Client: The target is the MTH1187 family thiamine-binding protein from Ignisphaera aggregans.

Target sequence: MAIILELKVIPIGTSTTSLSSYIARVVESIARKGYSYILGPMGTVIEINTLDEVSLIVEDVVKCMREQGVDRVLIHVYIDVRFDKDMKPLDKVKSVEEKLKV

Starting minibinder: GLSVSSEEIRERLERELRAYLRRKARETGKSELAVLLFFNLQDFFYQVFQAIEKENGIDDDSDEPVELADAMEQNEPIVYRKILEELAAEAAS

Modelled complex:
């Protein structure tokens, strides 16, 4: 079974324009826990092993936003579950990159 | 509801992304295709979101930020794919 989580985090009412500064600790936590992930153009793509990890990652996002003084955050979650495959987000991105290097 | 339409958001996103790609390509010496594929565009999209918020006087305590975020989510992939296909076709020719 392959589970792909895509997160888009949108802090509301902030004065800074750097989304990456807000989510840096979330990304560090994802990396430290050993998840395979990609910082995509429209969100962060993470390969997870179990669906309960979605709630853990979202809780980390909320905690990181609160610690940085964000009063409101919108979180878009997209989950792709494949029962018939064991596929990673990096394999999909790598395939596209190989086609475009012609 | 939002005073800006989904179509206006899509047109804005396209103009801003094309300008961003030209500027970053010039600044870094990379192709526009390489910028599109390999740079972290999340800051760019967030900046467009914030610009639209400011220009339209969106109230942070209302549903308007949610409506704007949903419209951006709908249109960002459309704009990205359109420009990616154009640049990939140019690189392949």
């Amino acid at each position: 079974m392959a589970i792909i989580l895509e997160l888009k985090v949108i802090p509301i009412g902030t004065s800074t324009t750097s989304l990456s500064s807000y989510i840096a600790r979330v990304v560090e936590s994802i990396a430290r826990k050993g998840y395979s992930y990609i910082l995509g153009p429209m969100g962060t793509v993470i390969e997870i092993n179990t669906l309960d990890e979605v709630s853990l990652i979202v809780e980390d996002v909320v905690k990181c936003m609160r610690e940085q003084g964000v009063d409101r955050v919108l979180i878009h979650v997209y989950i792709d579950v494949r029962f018939d495959k064991d596929m990673k987000p990096l394999d999909k991105v790598k395939s596209v990159e190989e086609k475009l290097k012609v | 509801g939002l005073s800006v339409s989904s179509e206006e958001i899509r047109e804005r996103l396209e103009r801003e992304l094309r300008a961003y790609l030209r500027r970053k390509a010039r600044e870094t010496g990379k192709s526009e295709l390489a910028v599109l594929l390999f740079f972290n565009l999340q800051d760019f999209f967030y900046q467009v979101f914030q610009a639209i918020e400011k220009e339209n006087g969106i109230d942070d305590d209302s549903d308007e930020p949610v409506e704007l975020a949903d419209a951006m989510e709908q249109n960002e992939p459309i704009v990205y794919r359109k420009i990616l296909e154009e640049l990939a076709a140019e690189a392949a020719s």

Consultant: All structures and binding outcomes here are computed rather than measured.

Client: Does the binder hold on more tightly with phenylalanine 45 to histidine, aspartate 60 to glutamate and tyrosine 80 to histidine?

Consultant: Seemingly not; its predicted grip loosens. Phe45 in helix 3 and Tyr80 in helix 4 rest against the target's Pro41 and Met42, which the smaller, more polar histidines hardly reach. Loop residue 60 keeps its contacts, so lost hydrophobic packing is the likelier cause.

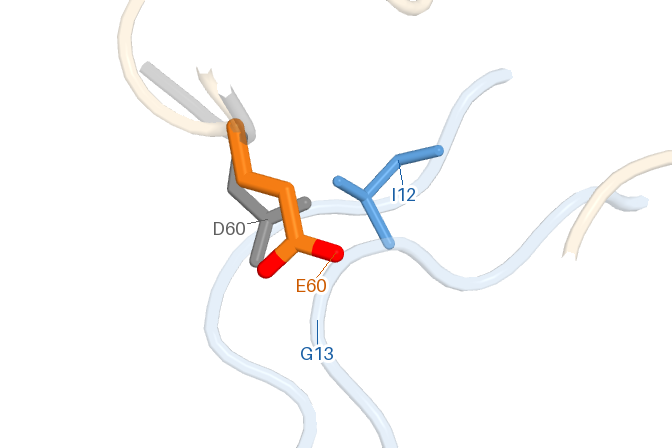
Aspartate 60 to glutamate near target Ile12 and Gly13, with the old side chain gray, the new orange and target residues blue. In every panel, a dashed line is a polar contact in that particular model; some don't hold up in repeat predictions, and the text doesn't count them.

Client: Which way does affinity move with aspartate 43 to phenylalanine, glutamate 73 to lysine, glutamate 76 to alanine and leucine 84 to aspartate?

Consultant: Sharply downward in the prediction, with no reliable placement of the binder. Asp43 in helix 3 had hydrogen-bonded to target Leu19 and Ser20, and both helix 4 glutamates had formed salt bridges with target Lys8. The replacements cannot supply these bonds, and Lys73 may repel Lys8.

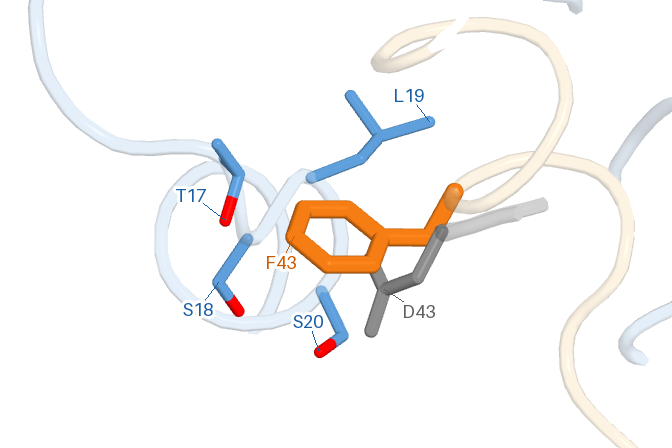
Aspartate 43 to phenylalanine, overlaid on the earlier pose, near target Thr17, Ser18, Leu19 and Ser20.

Client: In which direction do phenylalanine 38 to tryptophan, aspartate 60 to glutamate and glutamate 76 to arginine push binding?

Consultant: Downward, as modelled. Arg76 bonds to the backbone of target Met42 but forfeits the Lys8 salt bridge, plausibly a poor trade. Binder residues 49 and 60 also stop packing against target Ile12. Loop residue 38 has no lasting contact either way.

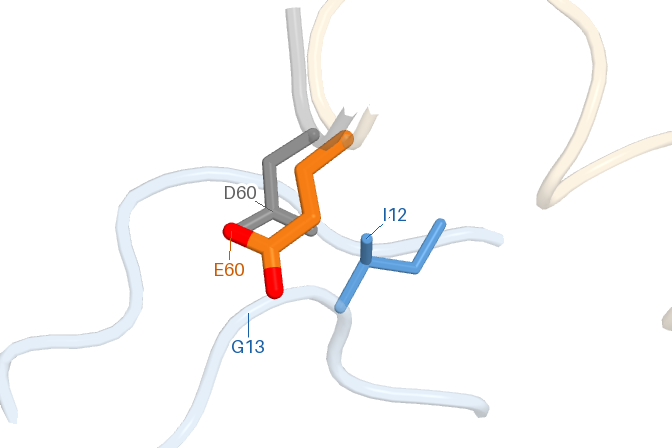
Aspartate 60 to glutamate beside target Ile12 and Gly13.

Client: Categorise phenylalanine 38 to glutamate, asparagine 40 to threonine, aspartate 60 to proline and alanine 69 to glycine.

Consultant: Affinity-enhancing, by prediction; this becomes the incumbent, the design to beat, and all four carry forward. Pro60 keeps the backbone bond to target Arg72 and may stiffen its loop, while binder Asp70 gains a hydrogen bond to target His76. The other mutated residues touch little, and no single mutation can be credited.

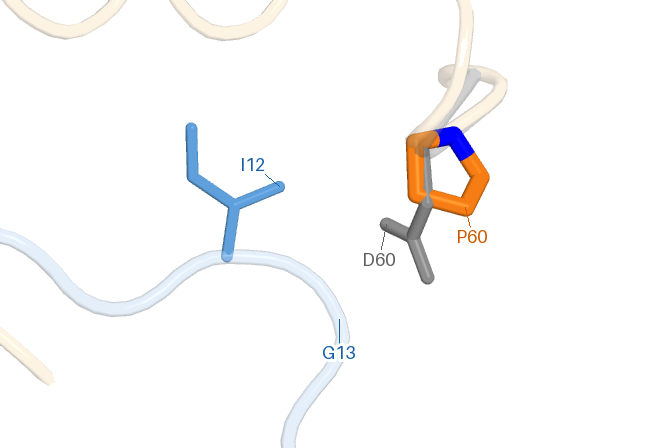
Aspartate 60 to proline near target Ile12 and Gly13.

Client: Might glutamate 38 to asparagine, glutamine 47 to leucine and proline 60 to alanine be expected to weaken binding?

Consultant: No; predicted binding is similar, and the incumbent stays. Leu47 in helix 3 still leans on target Thr17 without glutamine's hydrogen bond. Ala60 retains the Arg72 bond, which uses the binder's backbone, so proline appears dispensable.

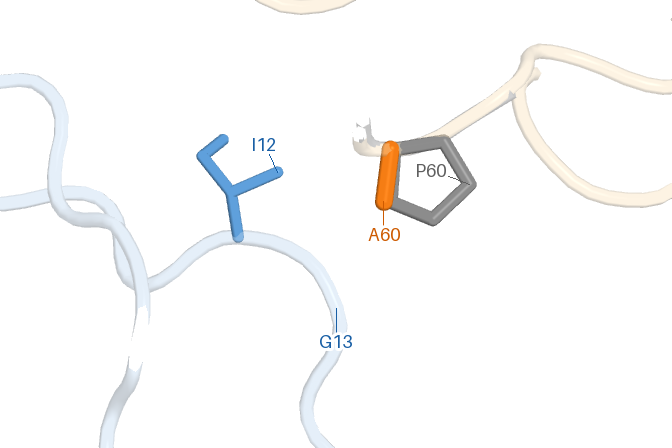
Proline 60 to alanine near target Ile12 and Gly13, with the old binder overlaid on the new pose.

Client: Is the hold tighter with proline 65 to alanine, glutamate 73 to phenylalanine and tyrosine 80 to leucine, all in helix 4?

Consultant: Seemingly not; the modelled grip loosens greatly. Phe73 spreads over the target's strands but cannot pair with Lys8's charge. Ala65 largely loses target Ile12, Leu80 loses Pro41, and the binder's loop gives up its backbone bonds to Arg72. The added packing apparently cannot compensate.

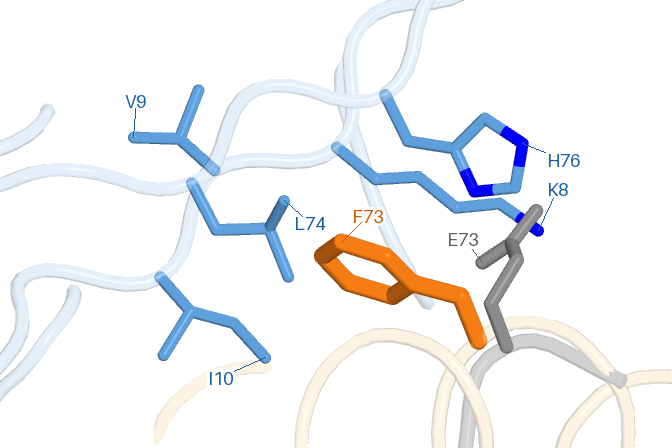
Glutamate 73 to phenylalanine near target Lys8, Val9, Ile10, Leu74 and His76, with the old binder overlaid on the new pose.

Client: Where does affinity go with glutamate 38 to glutamine, aspartate 43 to leucine, phenylalanine 45 to tyrosine and proline 60 to alanine?

Consultant: Far downward, in the prediction. Leu43 packs against target Leu19, Ser20 and Ile23 but cannot accept the backbone hydrogen bonds that aspartate did. That is my main suspect, since Tyr45 still meets target Met42, residue 38 is peripheral and Ala60 was tolerated earlier.

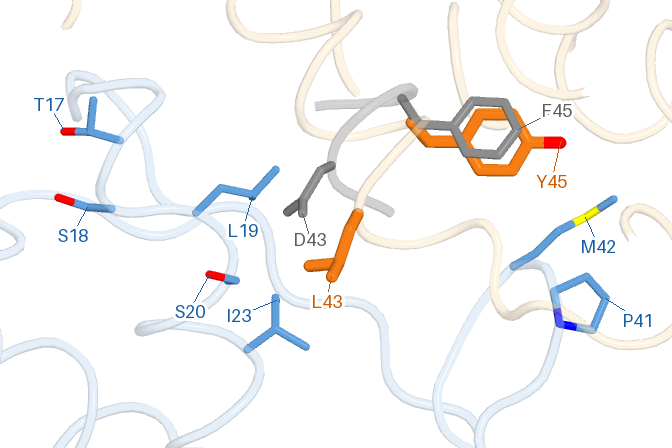
Aspartate 43 to leucine and phenylalanine 45 to tyrosine among target Thr17 to Ser20, Ile23, Pro41 and Met42.

Client: Which way do glutamine 42 to aspartate, aspartate 61 to glutamate and glutamate 73 to isoleucine push binding?

Consultant: Nowhere; predicted binding stays put, as does the incumbent. Asp42 in helix 3 trades bonds to target Gly40 and Pro41 for contact with Leu19. Ile73 loses its salt bridge but packs on target Lys8, Ile10 and His76, perhaps compensating. Loop residue 61 still only grazes Arg72.

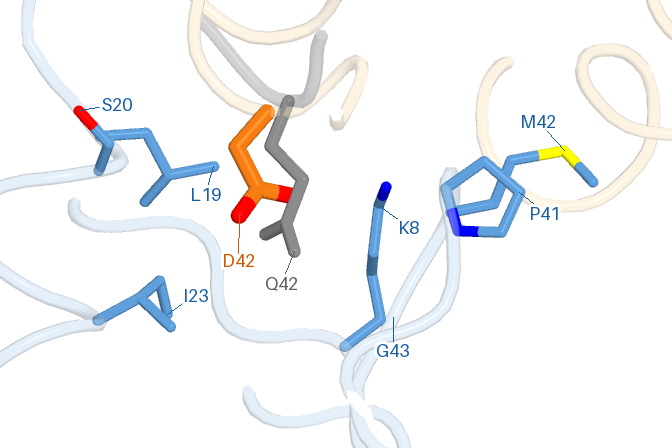
Glutamine 42 to aspartate among target Lys8, Leu19, Ser20, Ile23 and Pro41 to Gly43.

Client: How would you class glutamate 11 to alanine, glutamate 53 to methionine and methionine 72 to alanine?

Consultant: As affinity-enhancing in the model; all three enter the new incumbent. Binder residues 11 and 72, in helices 1 and 4, have no steady target contact, and residue 53 in helix 3 just brushes target Ile12 before and after. Binder Gln50 gains a bond to the backbone of target Thr14, but the contacts do not really explain the improvement.

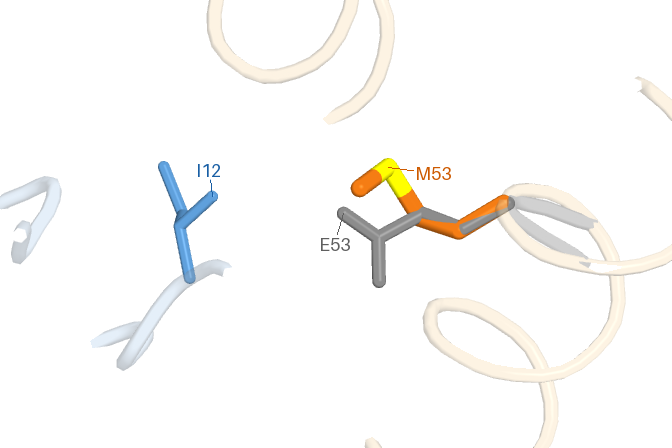
Glutamate 53 to methionine near target Ile12, with the old binder overlaid on the new pose.

Client: Should we expect poorer binding from glutamate 38 to aspartate, phenylalanine 39 to tyrosine, valine 66 to isoleucine and glutamate 73 to leucine?

Consultant: No; binding should be similar, so the incumbent remains. Tyr39 in helix 3 covers target Leu39 and Gly40 as phenylalanine did, and residues 38 and 66 stay marginal. Leu73 keeps contact with target His76. Again the salt bridge from 73 and binder Asp70's hydrogen bond disappear without evident cost.

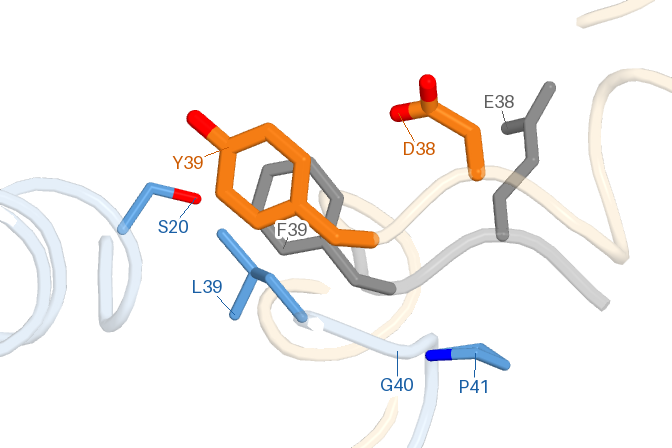
Phenylalanine 39 to tyrosine and glutamate 38 to aspartate near target Ser20, Leu39, Gly40 and Pro41.

Client: Does the grip tighten with phenylalanine 39 to glutamate, glutamine 42 to tyrosine, valine 66 to alanine and glutamate 76 to methionine?

Consultant: Seemingly not; it is predicted to loosen greatly. Glu39 abandons target Leu39 and Gly40, and Met76 swaps the Lys8 salt bridge for contact with Met42. Tyr42 touches more of the target, including Leu19 and Ile23, yet that apparently cannot offset the losses.

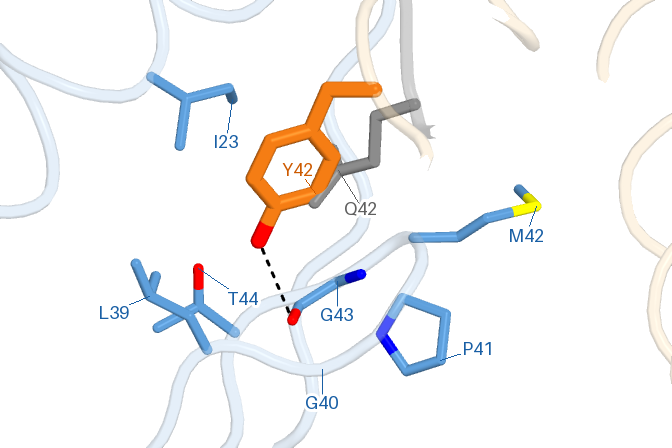
Glutamine 42 to tyrosine near target Ile23 and Leu39 to Thr44.

Client: Which direction does affinity take with glutamine 50 to phenylalanine, aspartate 70 to tyrosine and glutamate 76 to lysine?

Consultant: Downward, by prediction. Gln50 in helix 3 hydrogen-bonds to Thr14 and Thr16 in a target loop, whereas phenylalanine merely rests on Thr17. Tyr70 loses the bond to target His76, and Lys76 reverses the charge that paired with Lys8. The lost polar partnerships probably account for it.

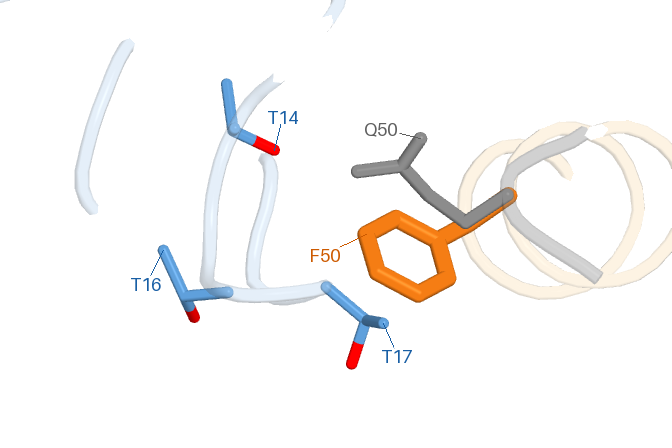
Glutamine 50 to phenylalanine near target Thr14, Thr16 and Thr17.

Client: Where do tyrosine 46 to tryptophan, proline 60 to glutamate and proline 77 to glycine push binding?

Consultant: Downward, as computed. Tyr46 in helix 3 packs among target Ile10, Pro11, Thr17 and Leu19 and hydrogen-bonds to Pro11 and Thr14. Tryptophan keeps the Pro11 bond but loses Ile10 and Thr14, and its bulk may dislodge binder Gln50's backbone contacts. Gly77 in helix 4 nearly loses target Met42, though Glu60 adds packing on Ile12 and Gly13.

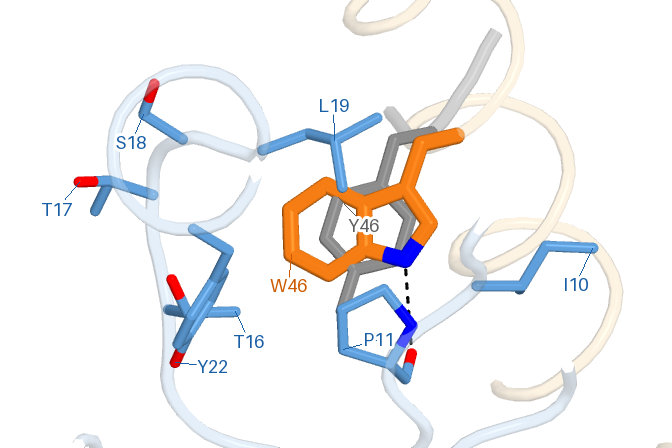
Tyrosine 46 to tryptophan among target Ile10, Pro11, Thr16 to Leu19 and Tyr22.

Client: Categorise leucine 33 to isoleucine, glutamate 38 to serine and aspartate 70 to leucine.

Consultant: Affinity-reducing, in the prediction. Ile33 in helix 2 gains contact with target Leu100, Ser38 stays peripheral, and Leu70 cannot hydrogen-bond to His76. That bond has vanished harmlessly before, so the contacts leave this drop largely unexplained.

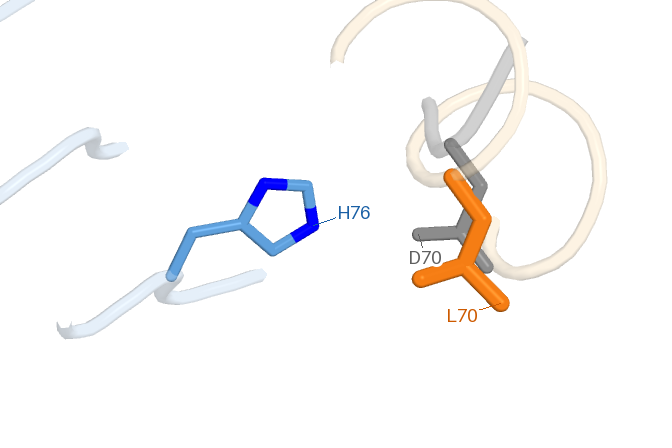
Aspartate 70 to leucine near target His76.

Client: Might glutamine 42 to tyrosine, tyrosine 46 to alanine, glycine 69 to leucine and tyrosine 80 to isoleucine bind more poorly?

Consultant: Yes, far poorer binding is expected, and no trustworthy pose emerges. Alanine removes Tyr46's extensively packed ring and its hydroxyl, and the ring against target Pro41 and Met42 goes too. Added bulk at 42 and 69 could crowd the interface, but the effects cannot be separated.

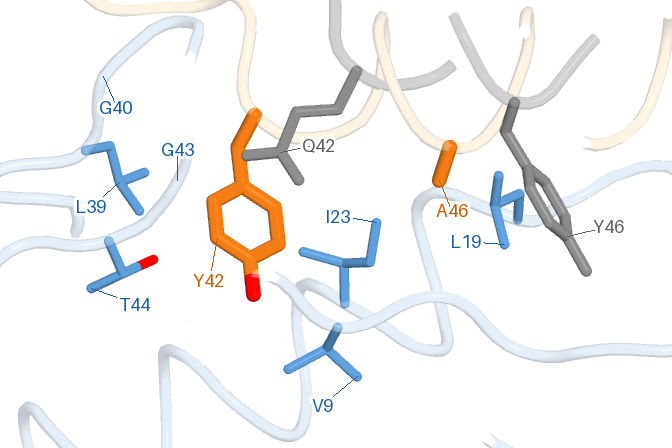
Glutamine 42 to tyrosine and tyrosine 46 to alanine near target Val9, Leu19, Ile23, Leu39, Gly40, Gly43 and Thr44.

Client: Does the binder hold more firmly with phenylalanine 39 to tyrosine, glutamine 42 to histidine, tyrosine 46 to histidine and alanine 91 to methionine?

Consultant: Seemingly not; the predicted grip is much looser and the binder shifts. His46 retains only target Leu19, probably being too short to bridge the loop as tyrosine did. His42 loses the bond to target Gly40, the previously tolerated Tyr39 drifts out of contact, and Met91 makes no steady contact.

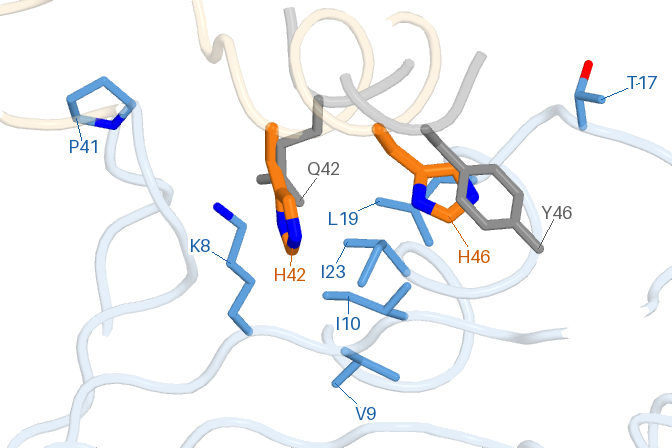
Glutamine 42 and tyrosine 46 to histidine near target Lys8 to Ile10, Thr17, Leu19, Ile23 and Pro41.

Client: Which way does affinity move with glycine 69 to glutamine, glutamate 73 to tyrosine, glutamate 76 to glutamine and tyrosine 80 to leucine?

Consultant: Steeply downward, as modelled. Gln69 adds packing on target Ile10, Leu74 and His76, but both salt bridges to Lys8 go, with Gln76 offering a neutral hydrogen bond instead. Leu80 again misses target Pro41. Lost charge pairing and crowding along helix 4 are plausible causes.

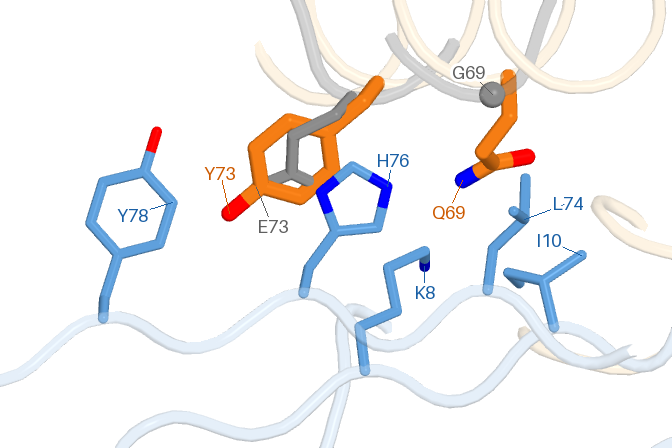
Glutamate 73 to tyrosine and glycine 69 to glutamine near target Lys8, Ile10, Leu74, His76 and Tyr78.

Client: Which design comes out best, and what does this target want?

Consultant: The incumbent combining the fourth and ninth mutants, predicted to bind far better than the start: GLSVSSEEIRARLERELRAYLRRKARETGKSELAVLLEFTLQDFFYQVFQAIMKENGIDPDSDEPVELGDAAEQNEPIVYRKILEELAAEAAS

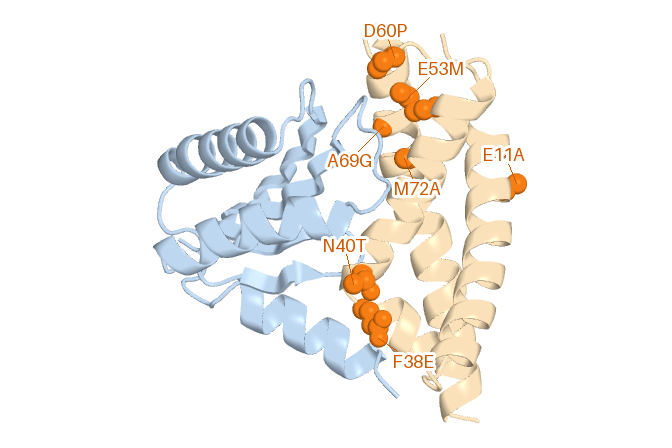
The final complex, with the target pale blue, the binder pale orange and side chains that differ from the start as orange spheres.

Consultant: The predictions favor preserving the core of helices 3 and 4, since both gains came from mutations around it. Mutations always came in groups, so individual preferences are inferences.

On helix 3, they favor Tyr46 for packing and hydrogen bonding around target Pro11 and Thr14, Asp43 for Leu19 and Ser20, and Gln50 for Thr14 and Thr16. Aromatic rings suit binder positions 39, 45 and 80, covering the target from Leu39 to Met42. Glu76 supplies a negative partner for target Lys8, while binder Pro65 and Pro77 pack on Ile12 and Met42.

There is latitude at binder position 73 for leucine or isoleucine, at 42 for aspartate, and at 60, which meets target Arg72 through its backbone. Avoid hydrophobic replacements at 43 and 50, positive charges facing Lys8, rings at 42 and 73, bulk at 69, and resizing Tyr46 or Tyr80. Extra packing repeatedly fails to rescue predicted binding when these core interactions are lost.